# Side-chain swaps in a minibinder against IscA

The target is IscA, an iron-binding Fe-S cluster assembly protein from Bacillus.

Target sequence: MFTITNAAQEVLERAIKQEQQNEDEKLYVRLAIGISSCTPQLLTLSLEEKPIRGDQVYPFDHIDILIHEDEFKYFHHKQLDYIRDALGEARFQLIKL

Starting minibinder: QQQEEEEEEQEEVFRFIRRTFTFNLEFLNGGNKEYFIKILMQRFYKYLTRRFPKLSPETFEIFRKLFEKELFEFLKRRQQ

Structure prediction before any mutation:
């Protein structure tokens, strides 16, 4: 199934607070996969104001995540994490469970 | 009114663009920037068609140009 680490949730919660127009605005985090014939899948994120037809809402403790049904297969048995790369820069990564 | 509705739509799209650049270029960009930007543009097109399925070609082009302008300005600010 799909899950998210506490570290990723904390960063996303802070980003939502930075981007929301006021404390009452609900923002969702959409996860999506960009695909090219030449390179591996690329994770993308966006903050969106509402779900659309075909979205599944994944509620977690501090954030709600949207994944569109056309893309469910890319997130099966995956975990979203926020971890350091080899250069020491922290980034979101999709980890196989 | 129609003009007020159009202004609200433009503001929503502008927020989507800015927020998308913040997340993806700040938190995910670690490789080929040109390729990553192309993927973000494709994602923007999907967002527009799913959110506004009856968007006129003229309005679509306006939003596309807005995306490109905001991307250019965002990248300039990150030249640090």
């Amino acid at each position: 199934m799909f899950t998210i680490t506490n570290a990723a949730q904390e960063v996303l919660e802070r980003a939502i607070k930075q981007e929301q127009q006021n404390e009452d605005e609900k923002l969702y985090v959409r996860l999506a996969i960009g695909i090219s014939s030449c390179t591996p899948q690329l994770l993308t994120l966006s903050l969106e104001e509402k779900p659309i037809r075909g979205d599944q809402v994944y509620p977690f403790d501090h954030i709600d995540i949207l994944i569109h049904e056309d893309e469910f297969k890319y997130f099966h048995h995956k975990q979203l994490d926020y971890i350091r790369d080899a250069l020491g820069e922290a980034r979101f990564q999709l980890i196989k469970l | 009114q129609q003009q007020e509705e159009e202004e609200e739509e433009q503001e929503e799209v502008f927020r989507f663009i800015r927020r998308t650049f913040t997340f993806n270029l700040e938190f995910l960009n670690g490789g080929n920037k040109e390729y990553f930007i192309k993927i973000l543009m494709q994602r923007f097109y999907k967002y527009l068609t799913r959110r506004f399925p009856k968007l006129s070609p003229e309005t679509f082009e306006i939003f596309r140009k807005l995306f490109e302008k905001e991307l250019f300005e965002f990248l300039k600010r990150r030249q640090q």

Every structure and binding outcome here comes from a computer prediction, not a measurement.

## Round 1: F27L/Y35R/R50V

The binder's F27 rests against target residues V11, Y82 and F92, and its Y35 touches target T39. Its R50 lies against the target's I52 and H68 and forms a salt bridge with D70.

When F27L/Y35R/R50V is introduced into the starting design, our first incumbent, predicted binding weakens sharply. The variant cannot be placed reliably on the target. Giving up aromatic rings and a charge pair together may be too much, but no single swap can be blamed.

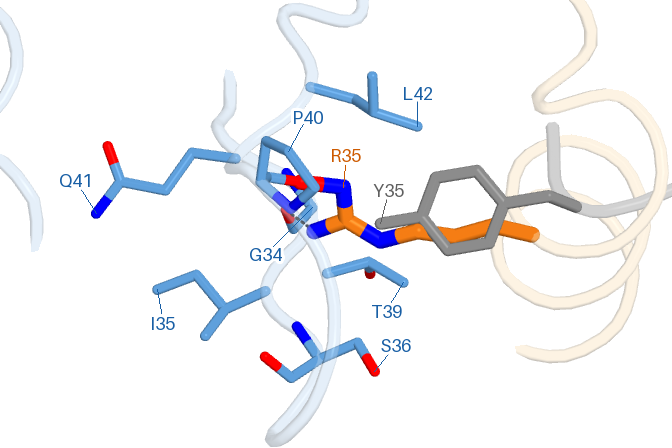
Y35R near target S36, T39 and L42, with the old side chain in gray, the new one in orange and target residues in blue. Dashes in these pictures mark polar contacts in a single prediction; the discussion ignores those that don't recur across predictions.

## Round 2: R15H/R43I/Y47R

Binder R15 hydrogen-bonds to target Q21 and pairs with E49. Binder R43 reaches the target's A32, S46 and E48, close to the like-charged R30, while binder Y47 only grazes E48.

The R15H/R43I/Y47R variant loses much of its predicted affinity. No trustworthy complex emerges, so lost salt bridges are only a possible explanation.

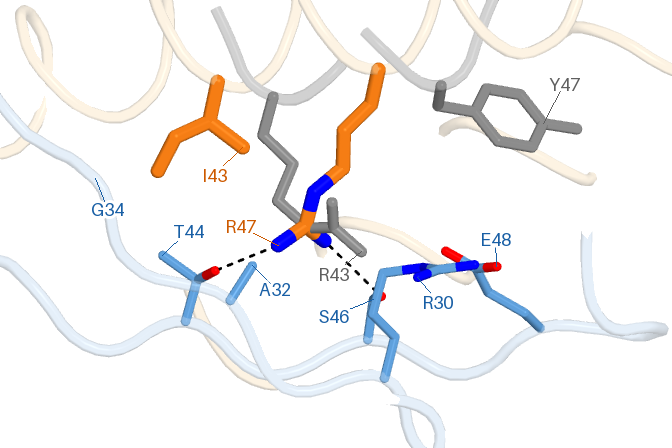
R43I and Y47R with target R30, A32, S46 and E48.

## Round 3: F23L/N32S/F36L

Binder F23 sits among target L12, A15, L45 and L47, and binder F36 leans on target L42. N32, in a binder loop, has no lasting contact.

The F23L/N32S/F36L variant is predicted to engage the target more strongly than the incumbent does, and takes its place. Binder L23 lies along the target's L45, S46 and L47, binder L36 keeps L42, and S32 stays free. The binder also gains a T22 contact with target E19 and a Y35 hydrogen bond to the backbone of target P40, though its F27 and L28 shed some contacts. Smaller hydrophobic side chains may let the helices settle better against the target's strands.

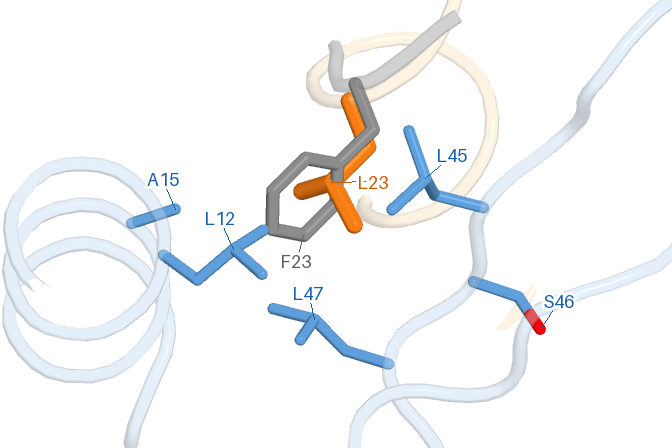
F23L among target L12, A15, L45, S46 and L47.

## Round 4: F16L/R43K/F60R

Binder F16 covers target S46 and E48. Binder R43 now touches target A32 and T44 and pairs with E71, while F60, on the binder's third helix, makes no steady contact.

Computationally, the binder carrying F16L/R43K/F60R binds far less favorably than the incumbent. Its L16 keeps only target E48, and its K43 merely brushes A32 and T44, without the salt bridge. Thinner coverage of the target's strands is a plausible cause, although a charge replacing F60 could also disturb the binder's fold.

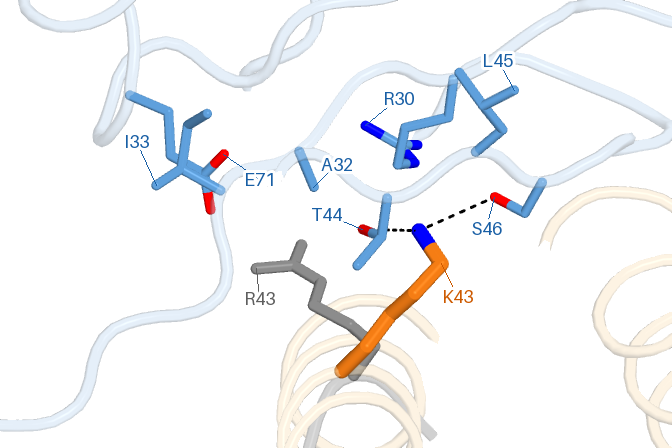
R43K beside target A32, T44 and E71.

## Round 5: R19N/L28M/Y35H

Binder R19 lies against target E19, L27 and L47, hydrogen-bonds to the E19 backbone, and forms salt bridges with E25 and E49. Binder L28 touches target L45 and F92. Binder Y35 meets target S36, T39 and L42, with hydrogen bonds to T39 and the P40 backbone.

The predicted effect of R19N/L28M/Y35H on binding, judged against the incumbent, is a large reduction. The variant's position is left uncertain. Asparagine has neither arginine's reach nor its charge, which makes R19N a reasonable suspect.

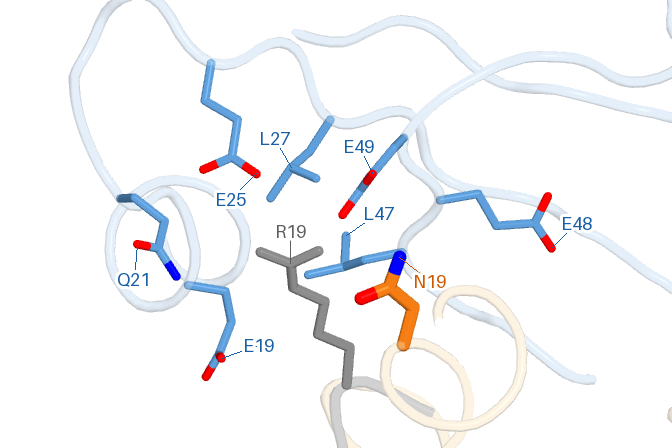
R19N with target E19, E25, L27, L47 and E49.

## Round 6: E12D/N24G/R51P

Binder N24 hydrogen-bonds to the backbone of target L45. The binder's E12 and R51 each sit near a like charge, target E49 and K50 respectively.

In predicted binding, E12D/N24G/R51P versus the incumbent goes to the incumbent by a wide margin. No convincing arrangement is found. Glycine and proline both tend to destabilize helices, and here each lands in a helix that faces the target.

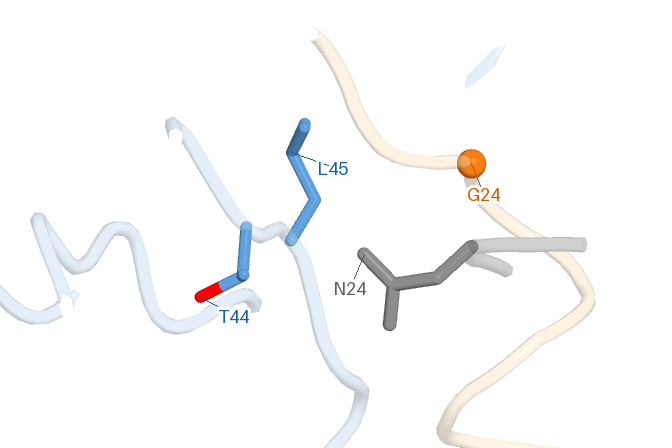
N24G next to target T44 and L45.

## Round 7: R15Y/Y35F/R43M

Binder R15 touches target Q21 and pairs with E49. Binder Y35 hydrogen-bonds to target T39 and the P40 backbone, and binder R43 crosses target A32 and T44 to pair with E71.

With R15Y/Y35F/R43M introduced, modelled binding improves, and this becomes the incumbent. Binder Y15 keeps target Q21, F35 rests on target L42, and M43 lies on target T44. The binder's F27 regains target Y82 and its Q42 hydrogen-bonds to the backbone of target I35, while its N24, L28 and L36 lose contacts.

The swapped residues give up salt bridges and hydrogen bonds, so those are evidently dispensable in this combination. Flexible, uncharged methionine may suit a spot near target R30, but the credit belongs to the trio.

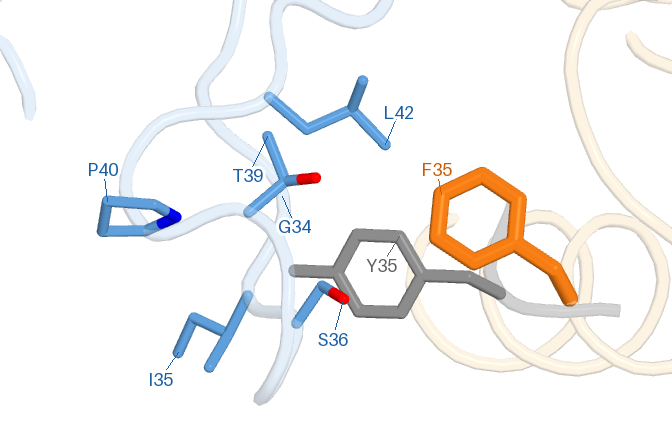
Y35F near target S36, T39, P40 and L42.

## Round 8: R19G/N24Q/I39F

Binder R19 still links target E19, E25 and E49. Binder N24 now just skims target L45, and binder I39 sits on target L42.

The R19G/N24Q/I39F variant suffers a steep drop in predicted affinity, with no dependable placement. Glycine removes the whole side chain at 19, probably a heavy cost, and the ring at 39 might add crowding.

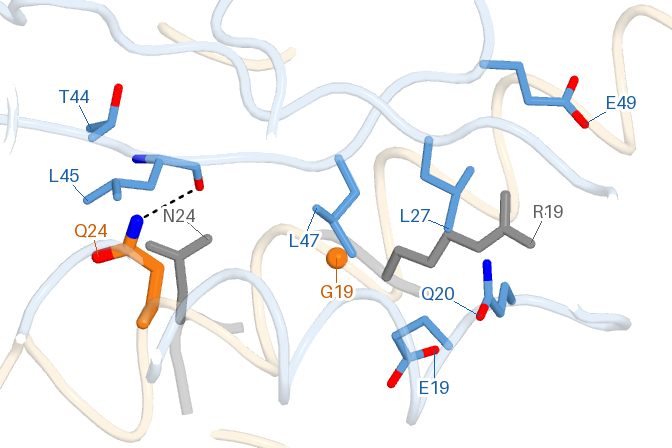
R19G and N24Q with target E19, L27, L45, L47 and E49.

## Round 9: E12D/Y15F/F27Y

Binder E12 is at the fringe of target E49 and K50, and binder Y15 touches target Q21. Binder F27 occupies the target's V11, Y82 and F92 patch.

The E12D/Y15F/F27Y variant is expected to engage the target much less strongly than the incumbent does. Yet binder F15 keeps Q21, and binder Y27 keeps the patch and adds target A15. The contacts explain little. Binder D12 sits near the like-charged target E49, and the new hydroxyl at 27 may be unwelcome in greasy surroundings.

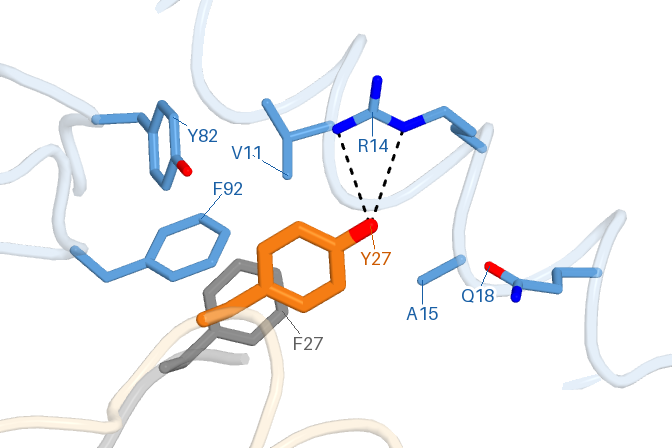
F27Y among target V11, A15, Y82 and F92.

## Round 10: E12R/F27Q/R50W

Binder E12 remains peripheral, and F27 fills its hydrophobic patch. Binder R50 lies on target I52 and H68, near R30, and forms salt bridges with D70 and E71.

In the computation, the binder carrying E12R/F27Q/R50W binds far worse than the incumbent, and its position is unresolved. Arginine at 12 could in principle complement target E49, but any benefit is probably swamped by a polar residue at 27 and a lost charge at 50.

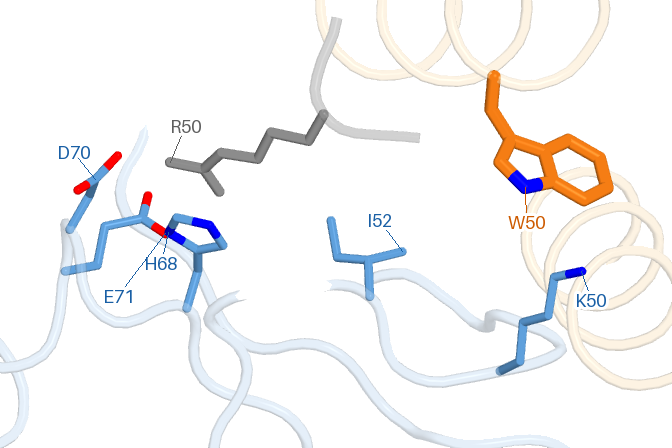
R50W, laid onto the earlier design's pose, with target I52, H68, D70 and E71.

## Round 11: E11Q/Q42I/M43L

Binder E11 has no regular partner. Binder Q42 touches target I35 and hydrogen-bonds to its backbone, and binder M43 rests on target T44.

The effect of E11Q/Q42I/M43L, relative to the incumbent, is a large fall in predicted binding. There is no reliable complex to inspect. Isoleucine's side chain cannot make glutamine's hydrogen bond, and branched leucine may fit less easily than methionine.

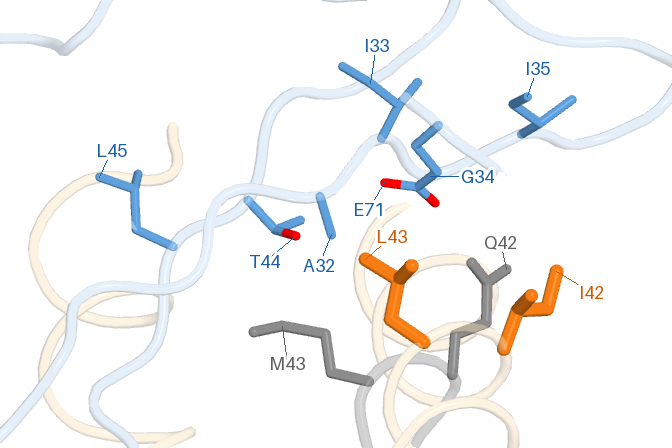
M43L and Q42I near target I33, G34, I35 and T44.

## Round 12: L23D/F35L/I39L

Binder L23 lies along target L45, S46 and L47, while the binder's F35 and I39 share target L42.

Between L23D/F35L/I39L and the incumbent, the predicted binding advantage lies heavily with the incumbent. The variant finds no credible position. Burying aspartate's charge between target leucines would be expensive, so L23D is the likeliest culprit, though it is not tested alone.

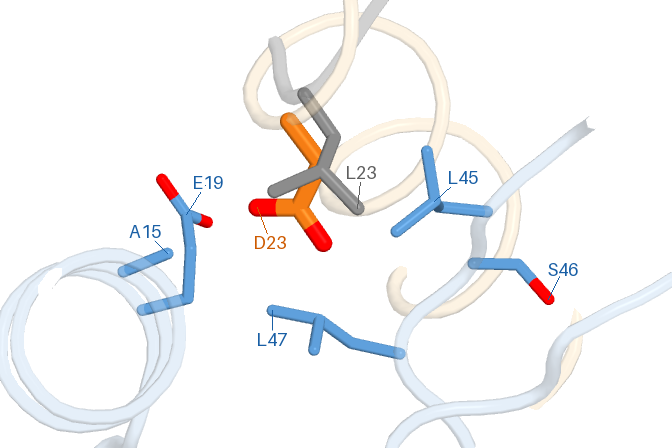
L23D, superimposed on the earlier design's pose, beside target L45, S46 and L47.

## Round 13: R19Y/L23I/K46R

Binder R19 pairs with target E25 and E49, and binder L23 covers target L45 to L47. Binder K46 hydrogen-bonds to the backbone of target I33 and pairs with E71.

When R19Y/L23I/K46R enters the incumbent, predicted binding becomes much weaker. The binder's I23 and R46 retain their predecessors' contacts. Its Y19 still touches target E19, L27 and L47 and hydrogen-bonds to E25, but loses the salt bridges and the bond to the E19 backbone. This suggests that bulk cannot substitute for arginine's polar interactions.

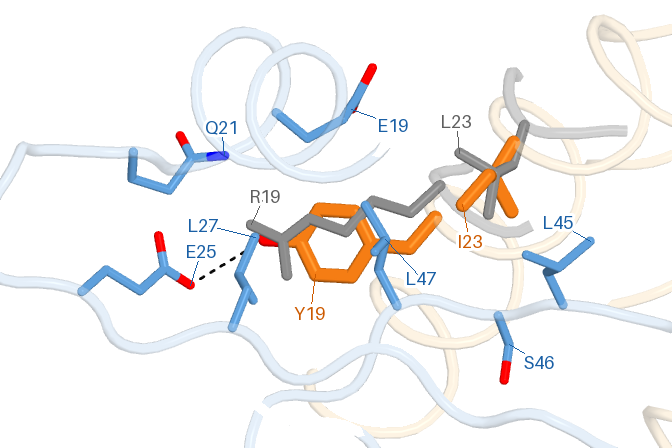
R19Y and L23I with target E19, E25, L27, L45 and L47.

## Round 14: Y15R/E26R/G31Y

Binder Y15 touches target Q21, and binder E26 makes glancing contact with target Q18. G31, in a binder loop, has no consistent contact.

The Y15R/E26R/G31Y variant gains predicted affinity and is carried forward as the incumbent. Binder R15 restores the salt bridge with target E49, and binder R26 hydrogen-bonds to target Q18. Binder Y31 reaches target L42, as L28 now does, and binder F35 adds target T39.

Each swap adds an interaction, so all may contribute. Positive charge plausibly suits this acidic side of the target, while the new ring extends the hydrophobic cover over L42.

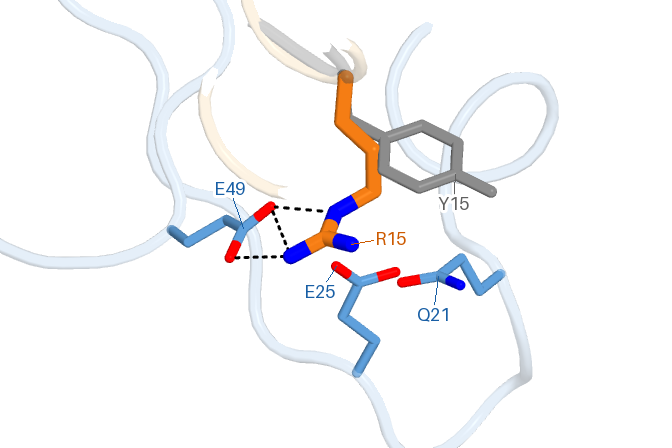
Y15R with target Q21, E25 and E49.

## Round 15: F16H/T20L/I39V

Binder F16 lies over target S46 and E48, binder T20 scarcely reaches S46, and binder I39 touches target L42.

The F16H/T20L/I39V variant is modelled as engaging the target far more weakly than the incumbent does. Binder L20 gains S46 and binder V39 keeps L42, but H16 only brushes E48. The binder's R19 also loses its packing against target E19. As in round 4, replacing F16 reduces its coverage, hinting that the large ring matters.

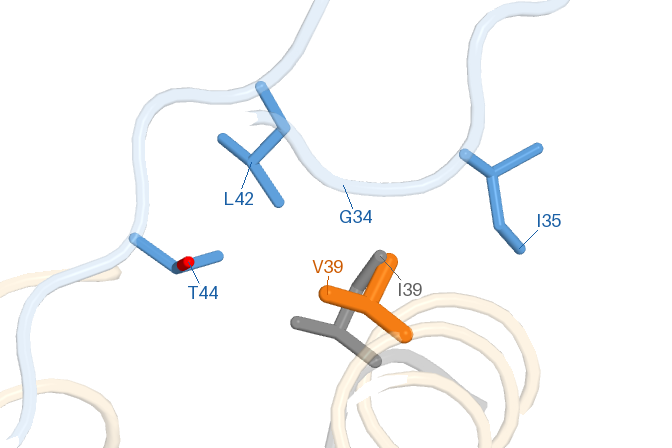
I39V near target G34, I35, L42 and T44.

## Round 16: T22V/L23G/R26M

Binder T22 touches target E19, binder L23 covers target L45 to L47, and binder R26 hydrogen-bonds to target Q18.

Computationally, T22V/L23G/R26M compares very unfavorably with the incumbent, and the binder shifts on the target. Its G23 makes no lasting contact, V22 adds target L47, and M26 meets target T44. Binder F27 slips off target V11, and binder F35 off L42. Emptying position 23 probably removes a support that keeps the helix seated.

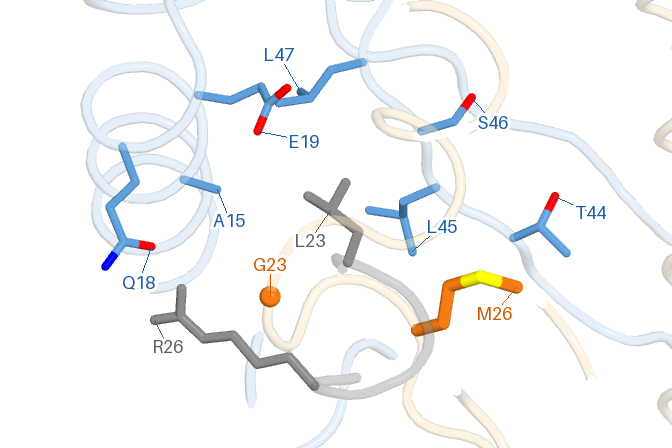
L23G and R26M with target Q18, T44, L45 and L47.

## Round 17: E12Y/T22Y/L28V

Binder E12 sits near the like-charged target E49. Binder T22 touches target E19, and binder L28 touches target L42.

Judged against the incumbent, E12Y/T22Y/L28V brings a large reduction in predicted binding. Binder Y12 lies against E49 and V28 keeps L42, but Y22 hardly meets target Q18 and E19. Binder F16 loses target E48, and binder K46 loses its bond to the target I33 backbone. The bulky tyrosines may nudge the binder out of place.

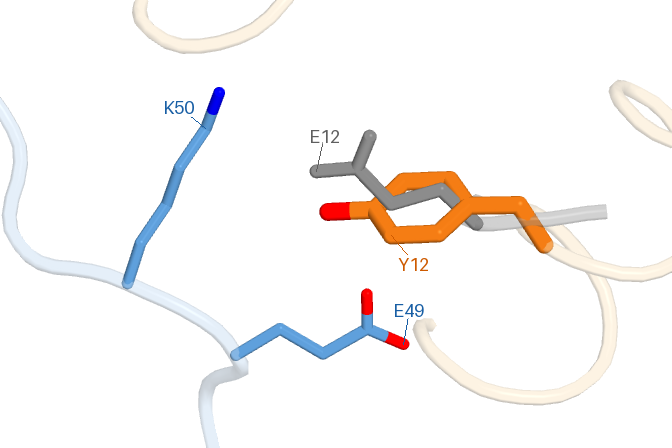
E12Y beside target E49 and K50.

## Round 18: E12S/R19K/R26I

Binder E12 neighbors target E49, and binder R26 bonds to target Q18. Binder R19 combines salt bridges to target E25 and E49 with a hydrogen bond to the E19 backbone.

E12S/R19K/R26I versus the incumbent ends strongly in the incumbent's favor for predicted binding. The binder's S12 and I26 have no steady partners. Its K19 keeps the salt bridges but loses target E19. Charge alone may not suffice at 19, where arginine's broad tip offers more hydrogen bonds, although the lost bond to target Q18 could also matter.

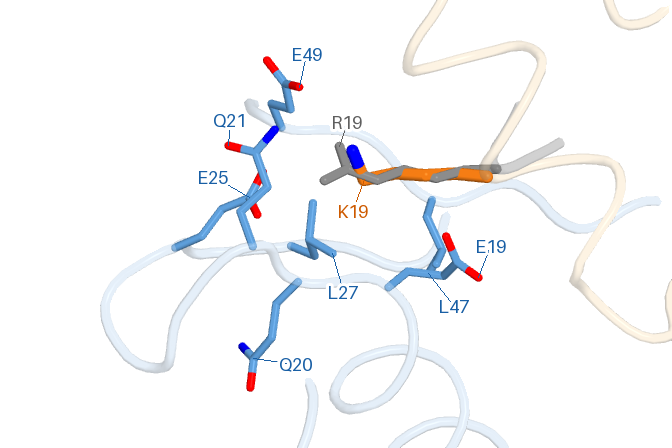
R19K with target E19, E25, L27, L47 and E49.

## Round 19: R15N/L23V/I39V

Binder R15 touches target Q21 and pairs with E49. Binder L23 covers target L45 to L47, and binder I39 sits on target L42.

When R15N/L23V/I39V is introduced, predicted binding is essentially unchanged, and the incumbent stays. Binder N15 hydrogen-bonds to E49, V23 keeps L45 and L47, and V39 keeps L42. Binder R18 gains a salt bridge with target E19, while L28 leaves target L42. Modestly smaller side chains seem tolerable here, which points toward F16H or T20L as the trouble in round 15.

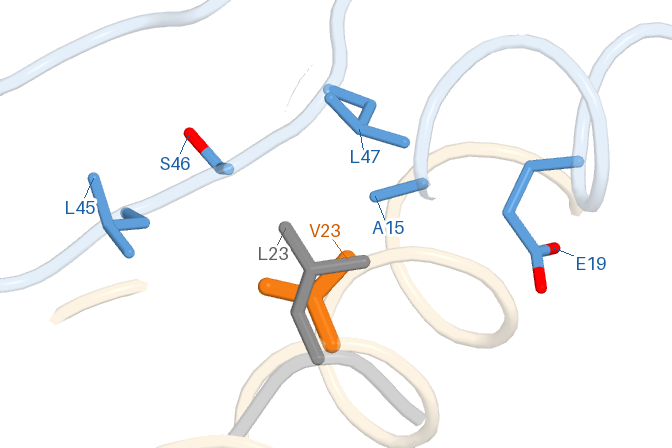
L23V next to target L45, S46 and L47.

## What IscA wants from a binder

The best design is the round 14 incumbent, predicted to bind far better than the start, with a confidently modelled interface. It carries F23L/E26R/G31Y/N32S/Y35F/F36L/R43M, with position 15 back at arginine.

Final sequence: QQQEEEEEEQEEVFRFIRRTFTLNLRFLNGYSKEFLIKILMQMFYKYLTRRFPKLSPETFEIFRKLFEKELFEFLKRRQQ

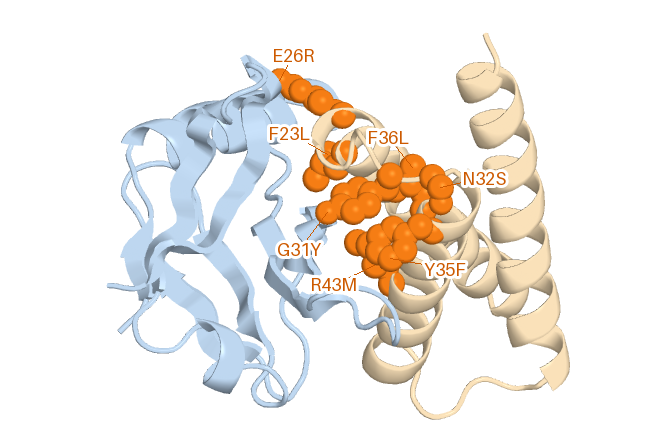
The final complex, with the target in pale blue, the binder in pale orange and side chains that differ from the start as orange spheres.

Because swaps always come in groups, these preferences are inferences. On the binder's first helix, the predictions favor arginine at 19, spanning target E19, E25 and E49. They favor phenylalanine at 16, over target S46 and E48, and at 27, against target V11, Y82 and F92. Every variant replacing one of these fares much worse. Position 23 suits leucine, or valine, on target L45 and L47. Arginine at 26 reaches target Q18, while 15 is more forgiving, accepting arginine, tyrosine or asparagine in the right company.

Along the binder's loop and second helix, the predictions favor hydrophobic cover for target L42 from L28, Y31, F35 and I39, with methionine at 43 on target T44. Polar anchors complete the interface: binder Q42 and K46 bond to the target backbone at I35 and I33, and binder R50 pairs with the target's acidic D70 and E71.

The predictions argue against glycine or proline in the contacting helices, charged or polar groups at 23 and 27, and uncharged residues at 19 and 50. They also give no support for trading away established contacts to relieve a like-charge pairing, since the best design still has E12 beside target E49 and R51 beside target K50.